Biochemist: What surface does this minibinder cover on its target, a LuxR C-terminal-related transcriptional regulator from Methylobacterium?

The target: MSASARDILRLIQQISGAEVAHHVREACMGKRVSLSVVAMMSDAHPFRRILDRPAMAQLIEIVRHDLRRGDHVRFPTRIESAYLRDREARAERLRQLITAGLSTGDIARAARVSSRTVENHRARMRREGLSPQEIQS

The starting binder: MKVRIEKTVLDGFLELTITDEKGNEWVVAQLPDGSYIVYPADNPDEVSDIIDEETLKLLINIYRKYKDIEDEIEVEVED

Computed backbone of the complex, before any changes:
């Protein structure tokens, strides 16, 4: 089972800061990295090129206690990362416009998406349990 | 199996959202280098490794066949 690269990078950012997390992303771009305790304890593990020993130990402790995280992570390629970043920015803008109470037509024009995309995102926000009062028009 | 295919057109990207009868929902897009990105619609941070190879191939084939639809369709595809 594969872990989320975003979640792993967020953990690294929390432990060692954004610059270290950036260097891990750059070093591991497009690679599949093992998260098993045995692999992470190895001196050859890709994260050890960037994380110091205390940071690596802290990461291992968090990962070993989260059974739903998976035993490996695939980092997106540069092209995949650009697409995912643009998609996330678009999703955030749609959330902001929906929360502000704009109509579907106004949101579609402002965000340069189809009205169908707006309605699908509104439905997703409702399923995720976001407050109806914050998204009602 | 029967799937619903929804086209989302954004500047520079054509995305298909593919939903099966069980409610599984995936997004497929073709990247500028010709490669495909495939991910679960509700978890876009997960790249293709979490989707079995047979399902991945099916979703890419659906994209190739139906990328030119106008808006959405419902079709029967081979399992």
């Amino acid at each position: 089972m594969s872990a989320s690269a975003r979640d792993i990078l967020r953990l690294i950012q929390q432990i060692s800061g954004a610059e270290v997390a950036h260097h891990v992303r750059e070093a591991c771009m497009g690679k599949r990295v093992s998260l098993s305790v045995v692999a992470m304890m190895s001196d050859a593990h890709p994260f050890r090129r960037i994380l110091d020993r205390p940071a690596m130990a802290q990461l291992i402790e968090i990962v070993r206690h989260d059974l739903r995280r998976g035993d490996h992570v695939r980092f997106p390629t540069r092209i995949e990362s650009a697409y995912l970043r643009d998609r996330e920015a678009r999703a955030e803008r749609l959330r902001q416009l929906i929360t502000a109470g704009l109509s579907t037509g106004d949101i579609a024009r402002a965000a340069r998406v189809s009205s169908r995309t707006v309605e699908n995102h509104r439905a997703r926000m409702r399923r995720e349990g976001l407050s109806p009062q914050e998204i009602q028009s | 199996m029967k799937v619903r295919i929804e086209k989302t057109v954004l500047d520079g990207f054509l995305e298909l959202t593919i939903t099966d009868e069980k409610g599984n929902e995936w997004v497929v897009a073709q990247l500028p280098d010709g490669s495909y990105i495939v991910y679960p619609a509700d978890n876009p941070d997960e790249v293709s490794d979490i989707i079995d190879e047979e399902t991945l191939k099916l979703l890419i084939n659906i994209y190739r066949k139906y990328k030119d639809i106008e808006d959405e369709i419902e079709v029967e595809v081979e399992d």

Structural biologist: An arginine-rich, largely helical one. The binder's strands lie across the target helix bearing I79, E80, Y83, L84, R87 and R90, while its loops reach target R6, R32 and R74. All structures and binding outcomes here are computer predictions, not measurements.

Biochemist: What does T8->N do in the binder's first strand?

Structural biologist: Computed binding goes up. T8 only grazes target T117, whereas asparagine rests against it, and binder V9 gains a backbone hydrogen bond to target S114. The strand seems to settle closer, and this variant becomes the current lead.

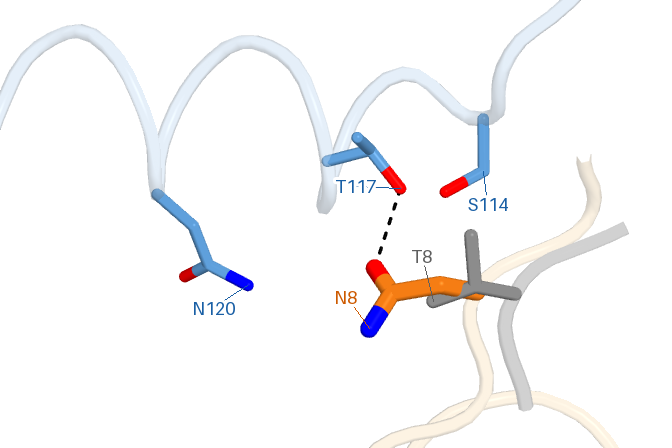
T8->N near target S114, T117 and N120, with the old side chain gray, the new one orange and target residues blue. These views use one predicted model apiece and draw its polar contacts as dashes; some don't hold up in repeat predictions, and the text doesn't count them.

Biochemist: And N8->F with E15->L, in the second strand?

Structural biologist: The pair is predicted to bind far worse, with no reliable placement on the target. N8 had touched target T117, and E15 had hydrogen-bonded to target Y83, which leucine's side chain cannot do. Either swap could be responsible.

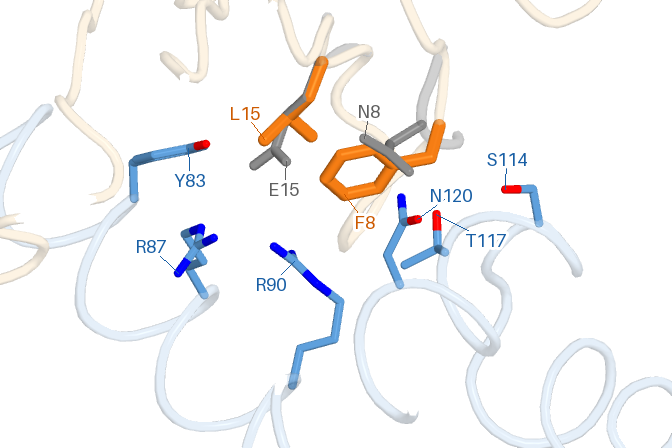
N8->F and E15->L, overlaid on the earlier pose near target Y83, R87 and T117.

Biochemist: How about E6->R and N8->S in the first strand, plus D33->N in a loop?

Structural biologist: The modelled interaction gets much weaker, and the docking becomes uncertain. These positions had lain by target N120, T117 and I79, respectively. Making the binder more positive may suit an arginine-rich surface poorly, though no swap is isolated.

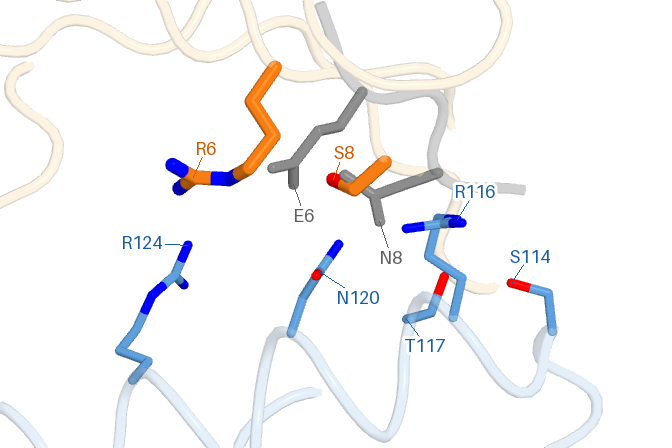
E6->R and N8->S near target R116, T117, N120 and R124.

Biochemist: What about L10->I in the first strand with I50->F in a loop?

Structural biologist: Together they are expected to help, and both enter the current lead. Position 10 still lies against target R90 and V113, and position 50 against target S2. With the partners unchanged, the contacts don't explain the gain.

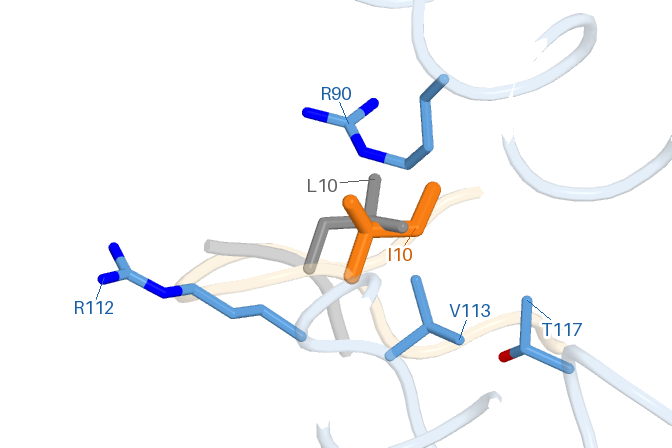
L10->I beside target R90, R112 and V113.

Biochemist: Take D11->V in a loop and E25->W in the third strand.

Structural biologist: Computed binding drops sharply, leaving no trustworthy complex. D11 had a salt bridge and a backbone hydrogen bond with target R112, and E25 a salt bridge with target R124. Hydrophobic side chains cannot replace those charge pairs, a plausible cause.

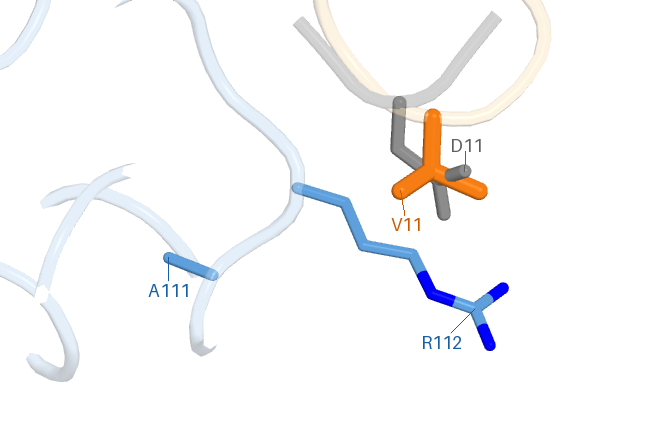
D11->V beside target A111 and R112.

Biochemist: What happens with the loop swap D49->M?

Structural biologist: It is predicted to be neutral, so the current lead stays. The salt bridge to target R32 goes, and methionine merely brushes target S2. That bridge appears dispensable.

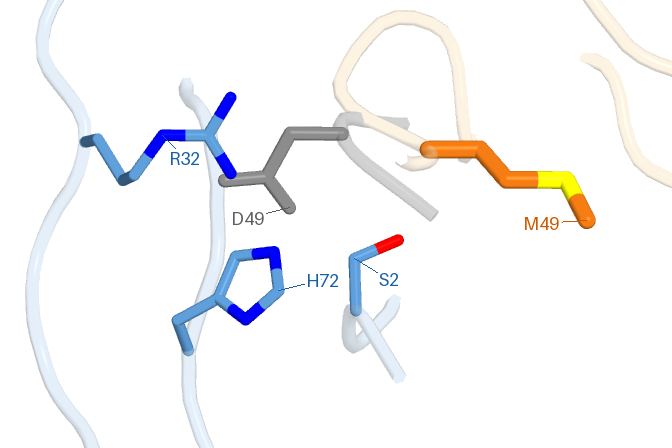
D49->M near target S2, R32 and H72.

Biochemist: And E15->F with F50->Q?

Structural biologist: These are expected to hurt badly, and the model cannot place the binder with confidence. E15 had hydrogen-bonded to target Y83 and paired with target R87, while F50 touched target S2. Phenylalanine offers neither polar interaction, but the swaps can't be separated.

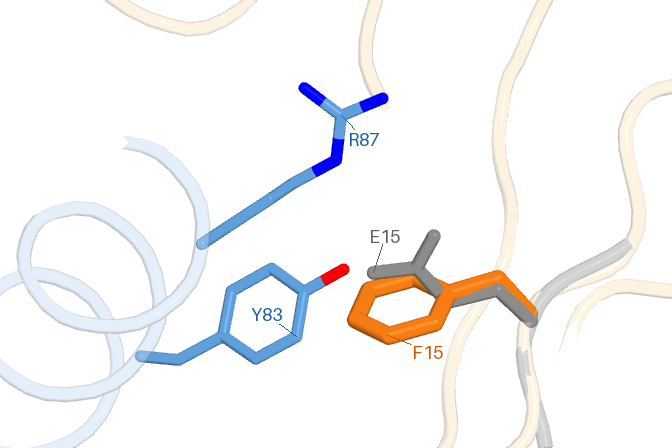
E15->F, overlaid on the earlier pose beside target Y83 and R87.

Biochemist: What of E15->Q with the loop swap N43->D?

Structural biologist: This variant is predicted to be strongly deleterious, again without a dependable pose. Glutamine keeps glutamate's shape but lacks the charge that pairs with target R87. N43 had no stable partner, so I suspect position 15, without proof.

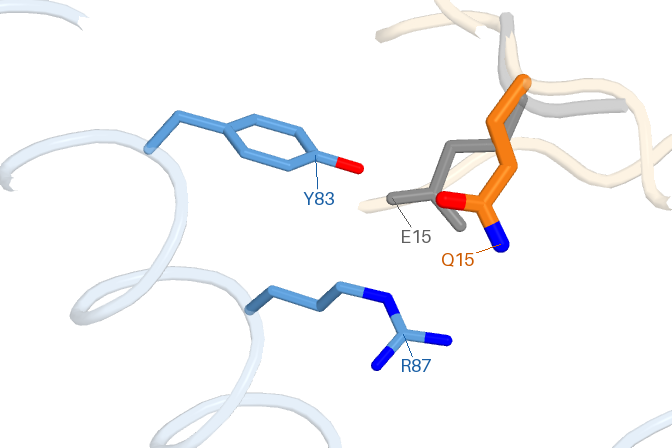
E15->Q, overlaid on the earlier pose beside target Y83 and R87.

Biochemist: Does E25->R change anything?

Structural biologist: Computed binding hardly moves, and the swap isn't kept. The salt bridge with target R124 gives way to like charges near target R124 and R127, and binder D42 now sits near target E128. The contacts don't explain this tolerance, but it shifts suspicion toward D11->V in the earlier pair.

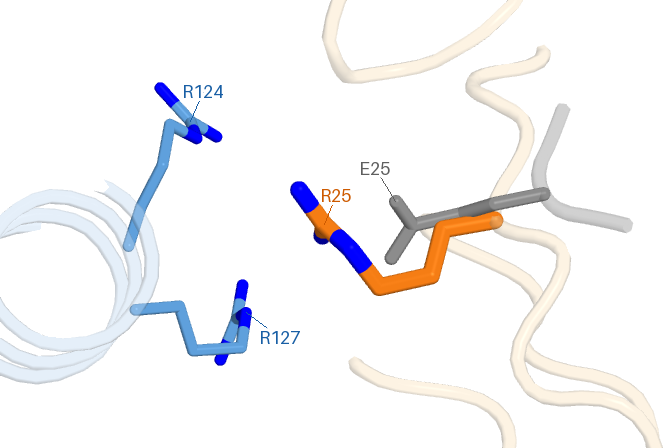
E25->R near target R124 and R127.

Biochemist: Suppose E15->Q comes with V27->N, in the third strand.

Structural biologist: The modelled interaction gets weaker. Q15 hydrogen-bonds to target Y83 and R87, but the salt bridge is gone. N27 loses valine's faint touch on those residues, and binder Y39 loses its hydrogen bond to Y83. A new contact between binder D71 and target R116 apparently doesn't compensate.

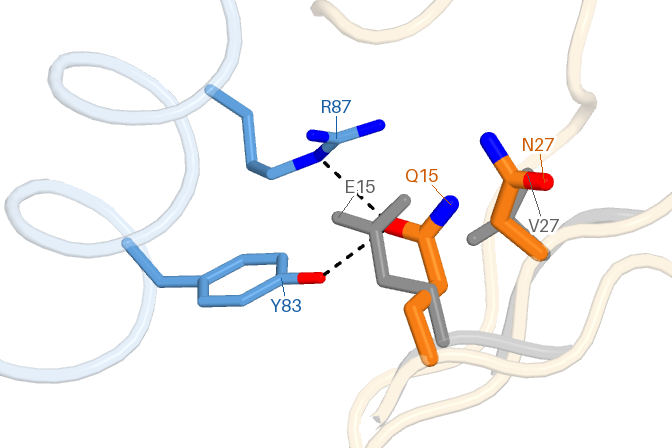
E15->Q and V27->N beside target Y83 and R87.

Biochemist: How do L31->Y in the third strand, Y39->F in the fourth and N43->H fare?

Structural biologist: They are predicted to bind worse. Y31 keeps target I79 and Y83 but loses E80. F39 keeps its packing but cannot hydrogen-bond to target Y83 and R87, and H43 finds no partner. Binder D33 and I37 also lose contact with target I79 and L84, respectively, so the bulkier Y31 may disturb the fit.

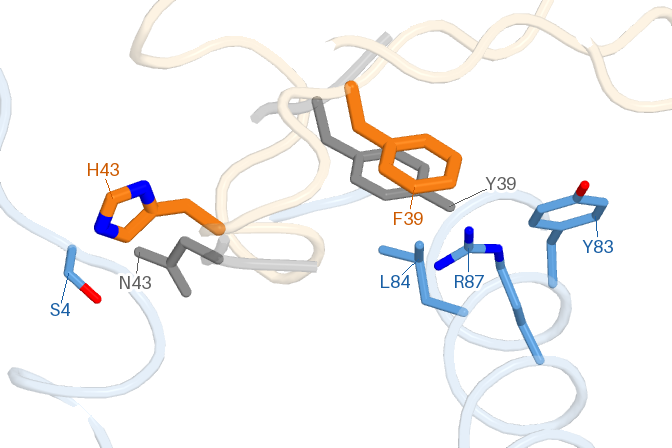
Y39->F and N43->H with target S4, Y83, L84 and R87.

Biochemist: And V9->A, in the first strand?

Structural biologist: Computed binding goes down. Position 9 loses its backbone hydrogen bonds to target S114 and T117. Binder N8 gains one to T117, but K7 and N8 lose theirs to target N120, and D11 its backbone bond to target R112. Valine favors strand geometry more than alanine, so it may hold this edge in register.

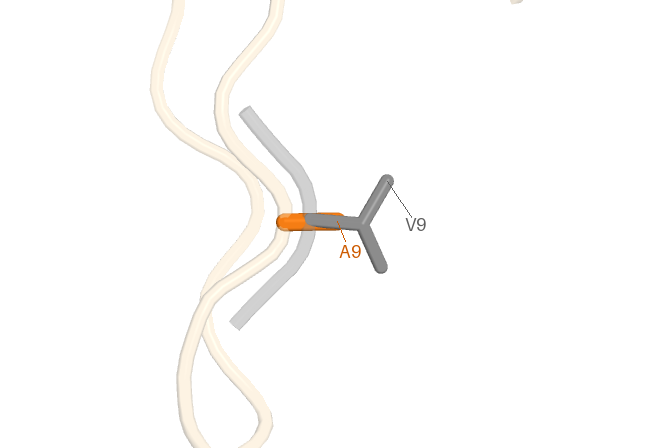
V9->A, with the old binder overlaid on the new pose and no target residue near enough to draw.

Biochemist: What about F13->R in the second strand, with Y39->F and D49->S?

Structural biologist: The combination is predicted to be beneficial and becomes the current lead. Position 13 leaves target Y83 for a like-charge approach to target R90. F39 still covers target Y83, L84 and R87, and S49 trades the R32 salt bridge for contact with target R74. Binder V9, E15 and D71 gain packing against target S114, R87 and R116, respectively. No single swap can take credit, but Y39's hydroxyl looks expendable.

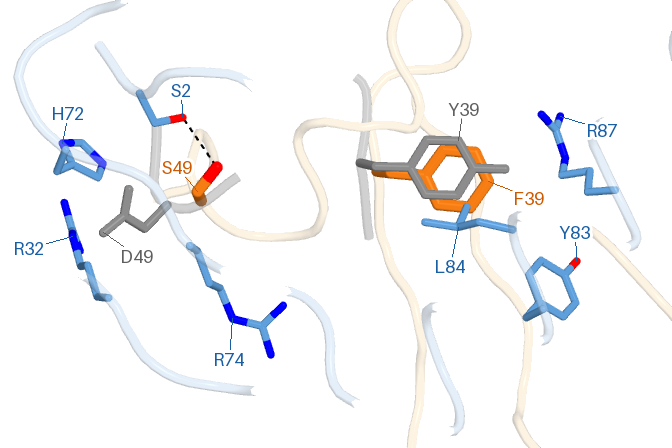
Y39->F and D49->S with target R32, R74, Y83, L84 and R87.

Biochemist: What does N8->S do by itself?

Structural biologist: It is expected to hurt. Serine loses asparagine's contact with target T117 and hydrogen bond to target N120, while binder V9 lets go of target S114 and E6 of N120. Like threonine, serine is probably too short to bridge the gap.

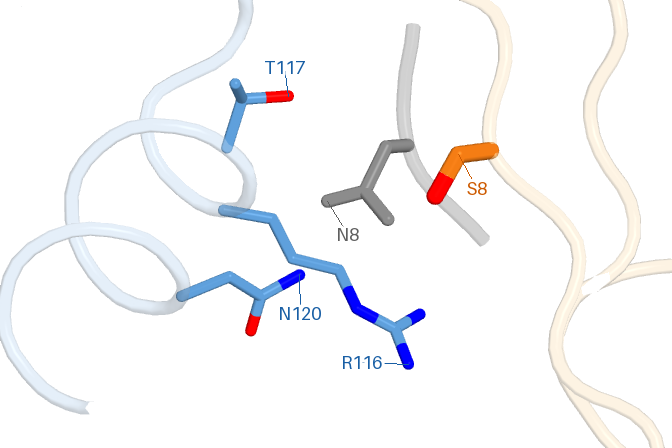
N8->S near target R116, T117 and N120.

Biochemist: And R13->K with F50->G?

Structural biologist: The modelled interaction is essentially unchanged, so neither is adopted. K13 has no lasting contact, removing the like-charge approach to target R90. G50 exchanges the ring's packing against target M1 and S2 for a backbone hydrogen bond to S2. Both positions seem tolerant, unless the effects cancel.

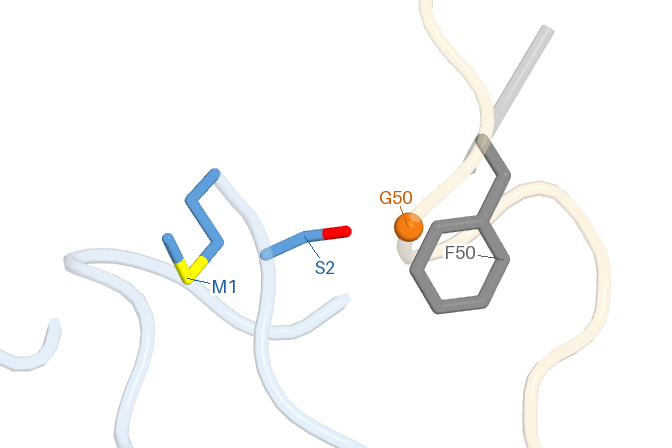
F50->G beside target M1 and S2.

Biochemist: How about E6->F, D11->H and E15->Q?

Structural biologist: That variant is predicted to bind far worse, with no convincing docked arrangement. E6 had touched target N120, while D11 and E15 formed salt bridges with target R112 and R87. Stripping acids from a binder facing so many arginines is a likely cause, though individual shares are unknown.

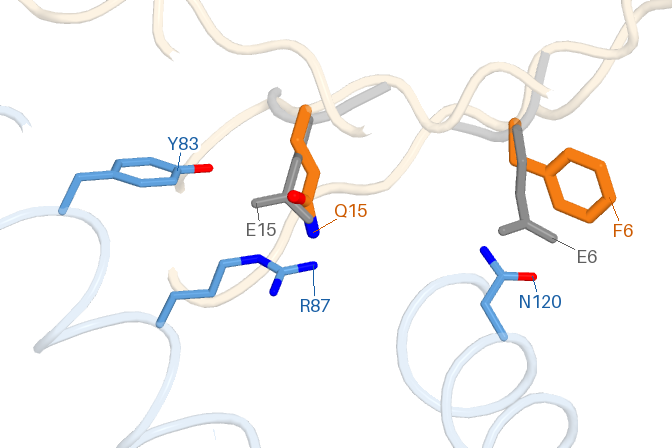
E15->Q and E6->F, overlaid on the earlier pose near target Y83, R87 and N120.

Biochemist: What comes of the loop swap V47->G?

Structural biologist: Computed binding goes up, making this the current lead. Valine only skimmed target R74, E80 and L84, and glycine has no steady partner. However, binder S48 and S49 gain backbone hydrogen bonds to target R32, and S49 shifts its packing from target R74 to V73. Glycine's flexibility probably lets the loop reposition.

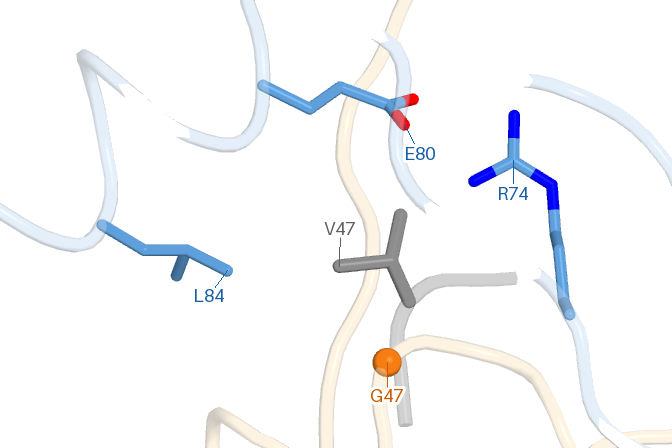
V47->G near target R74, E80 and L84.

Biochemist: And L56->E, in the binder's helix?

Structural biologist: It is predicted to be deleterious. Leucine's light touch on target R32 vanishes, and glutamate forms no salt bridge in return. Binder S48 and S49 lose their bonds to R32, and S49 its contact with target V73. Leucine may support that loop.

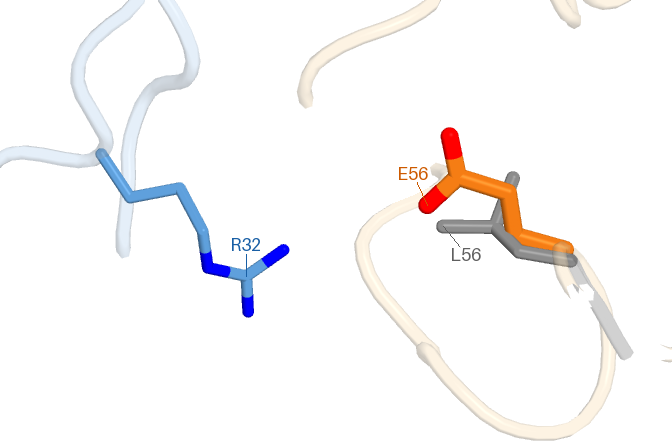
L56->E near target R32.

Biochemist: Which design comes out best overall?

Structural biologist: The V47->G variant, which also carries T8->N, L10->I, F13->R, Y39->F, D49->S and I50->F. It is predicted to bind far better than the start, with a confidently modelled interface.

Its sequence: MKVRIEKNVIDGRLELTITDEKGNEWVVAQLPDGSYIVFPADNPDEGSSFIDEETLKLLINIYRKYKDIEDEIEVEVED

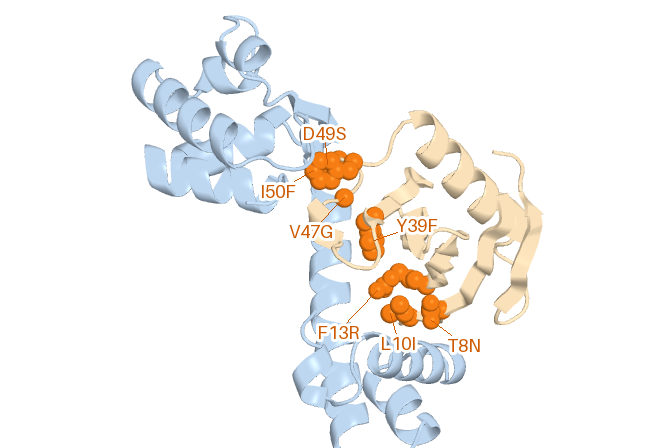
The final complex, with the target pale blue, the binder pale orange and side chains that differ from the start as orange spheres.

Biochemist: So what does this target want from a binder?

Structural biologist: The predictions favor a hydrophobic patch, binder A29, L31, I37 and F39, over target I79, Y83 and L84. They favor a first strand hydrogen-bonded along target S114, T117 and N120, with asparagine at 8 and valine at 9, and I10 against target R90 and V113.

Acids appear preferred at binder 11, facing target R90 and R112, and at 15, facing target Y83 and R87, although neither is swapped alone. Binder D45 and D71 pair with target R6 and R116, and R13 ends up paired with target D86. Near target R32, the predictions favor backbone hydrogen bonds from the binder's loop, with glycine at 47 and leucine at 56.

Not every salt bridge matters, since those from binder 25 and 49 can go at little predicted cost. The things to avoid are shortening 8 or 9, putting an acid at 56 and, less certainly, enlarging 31 or neutralizing 11 and 15.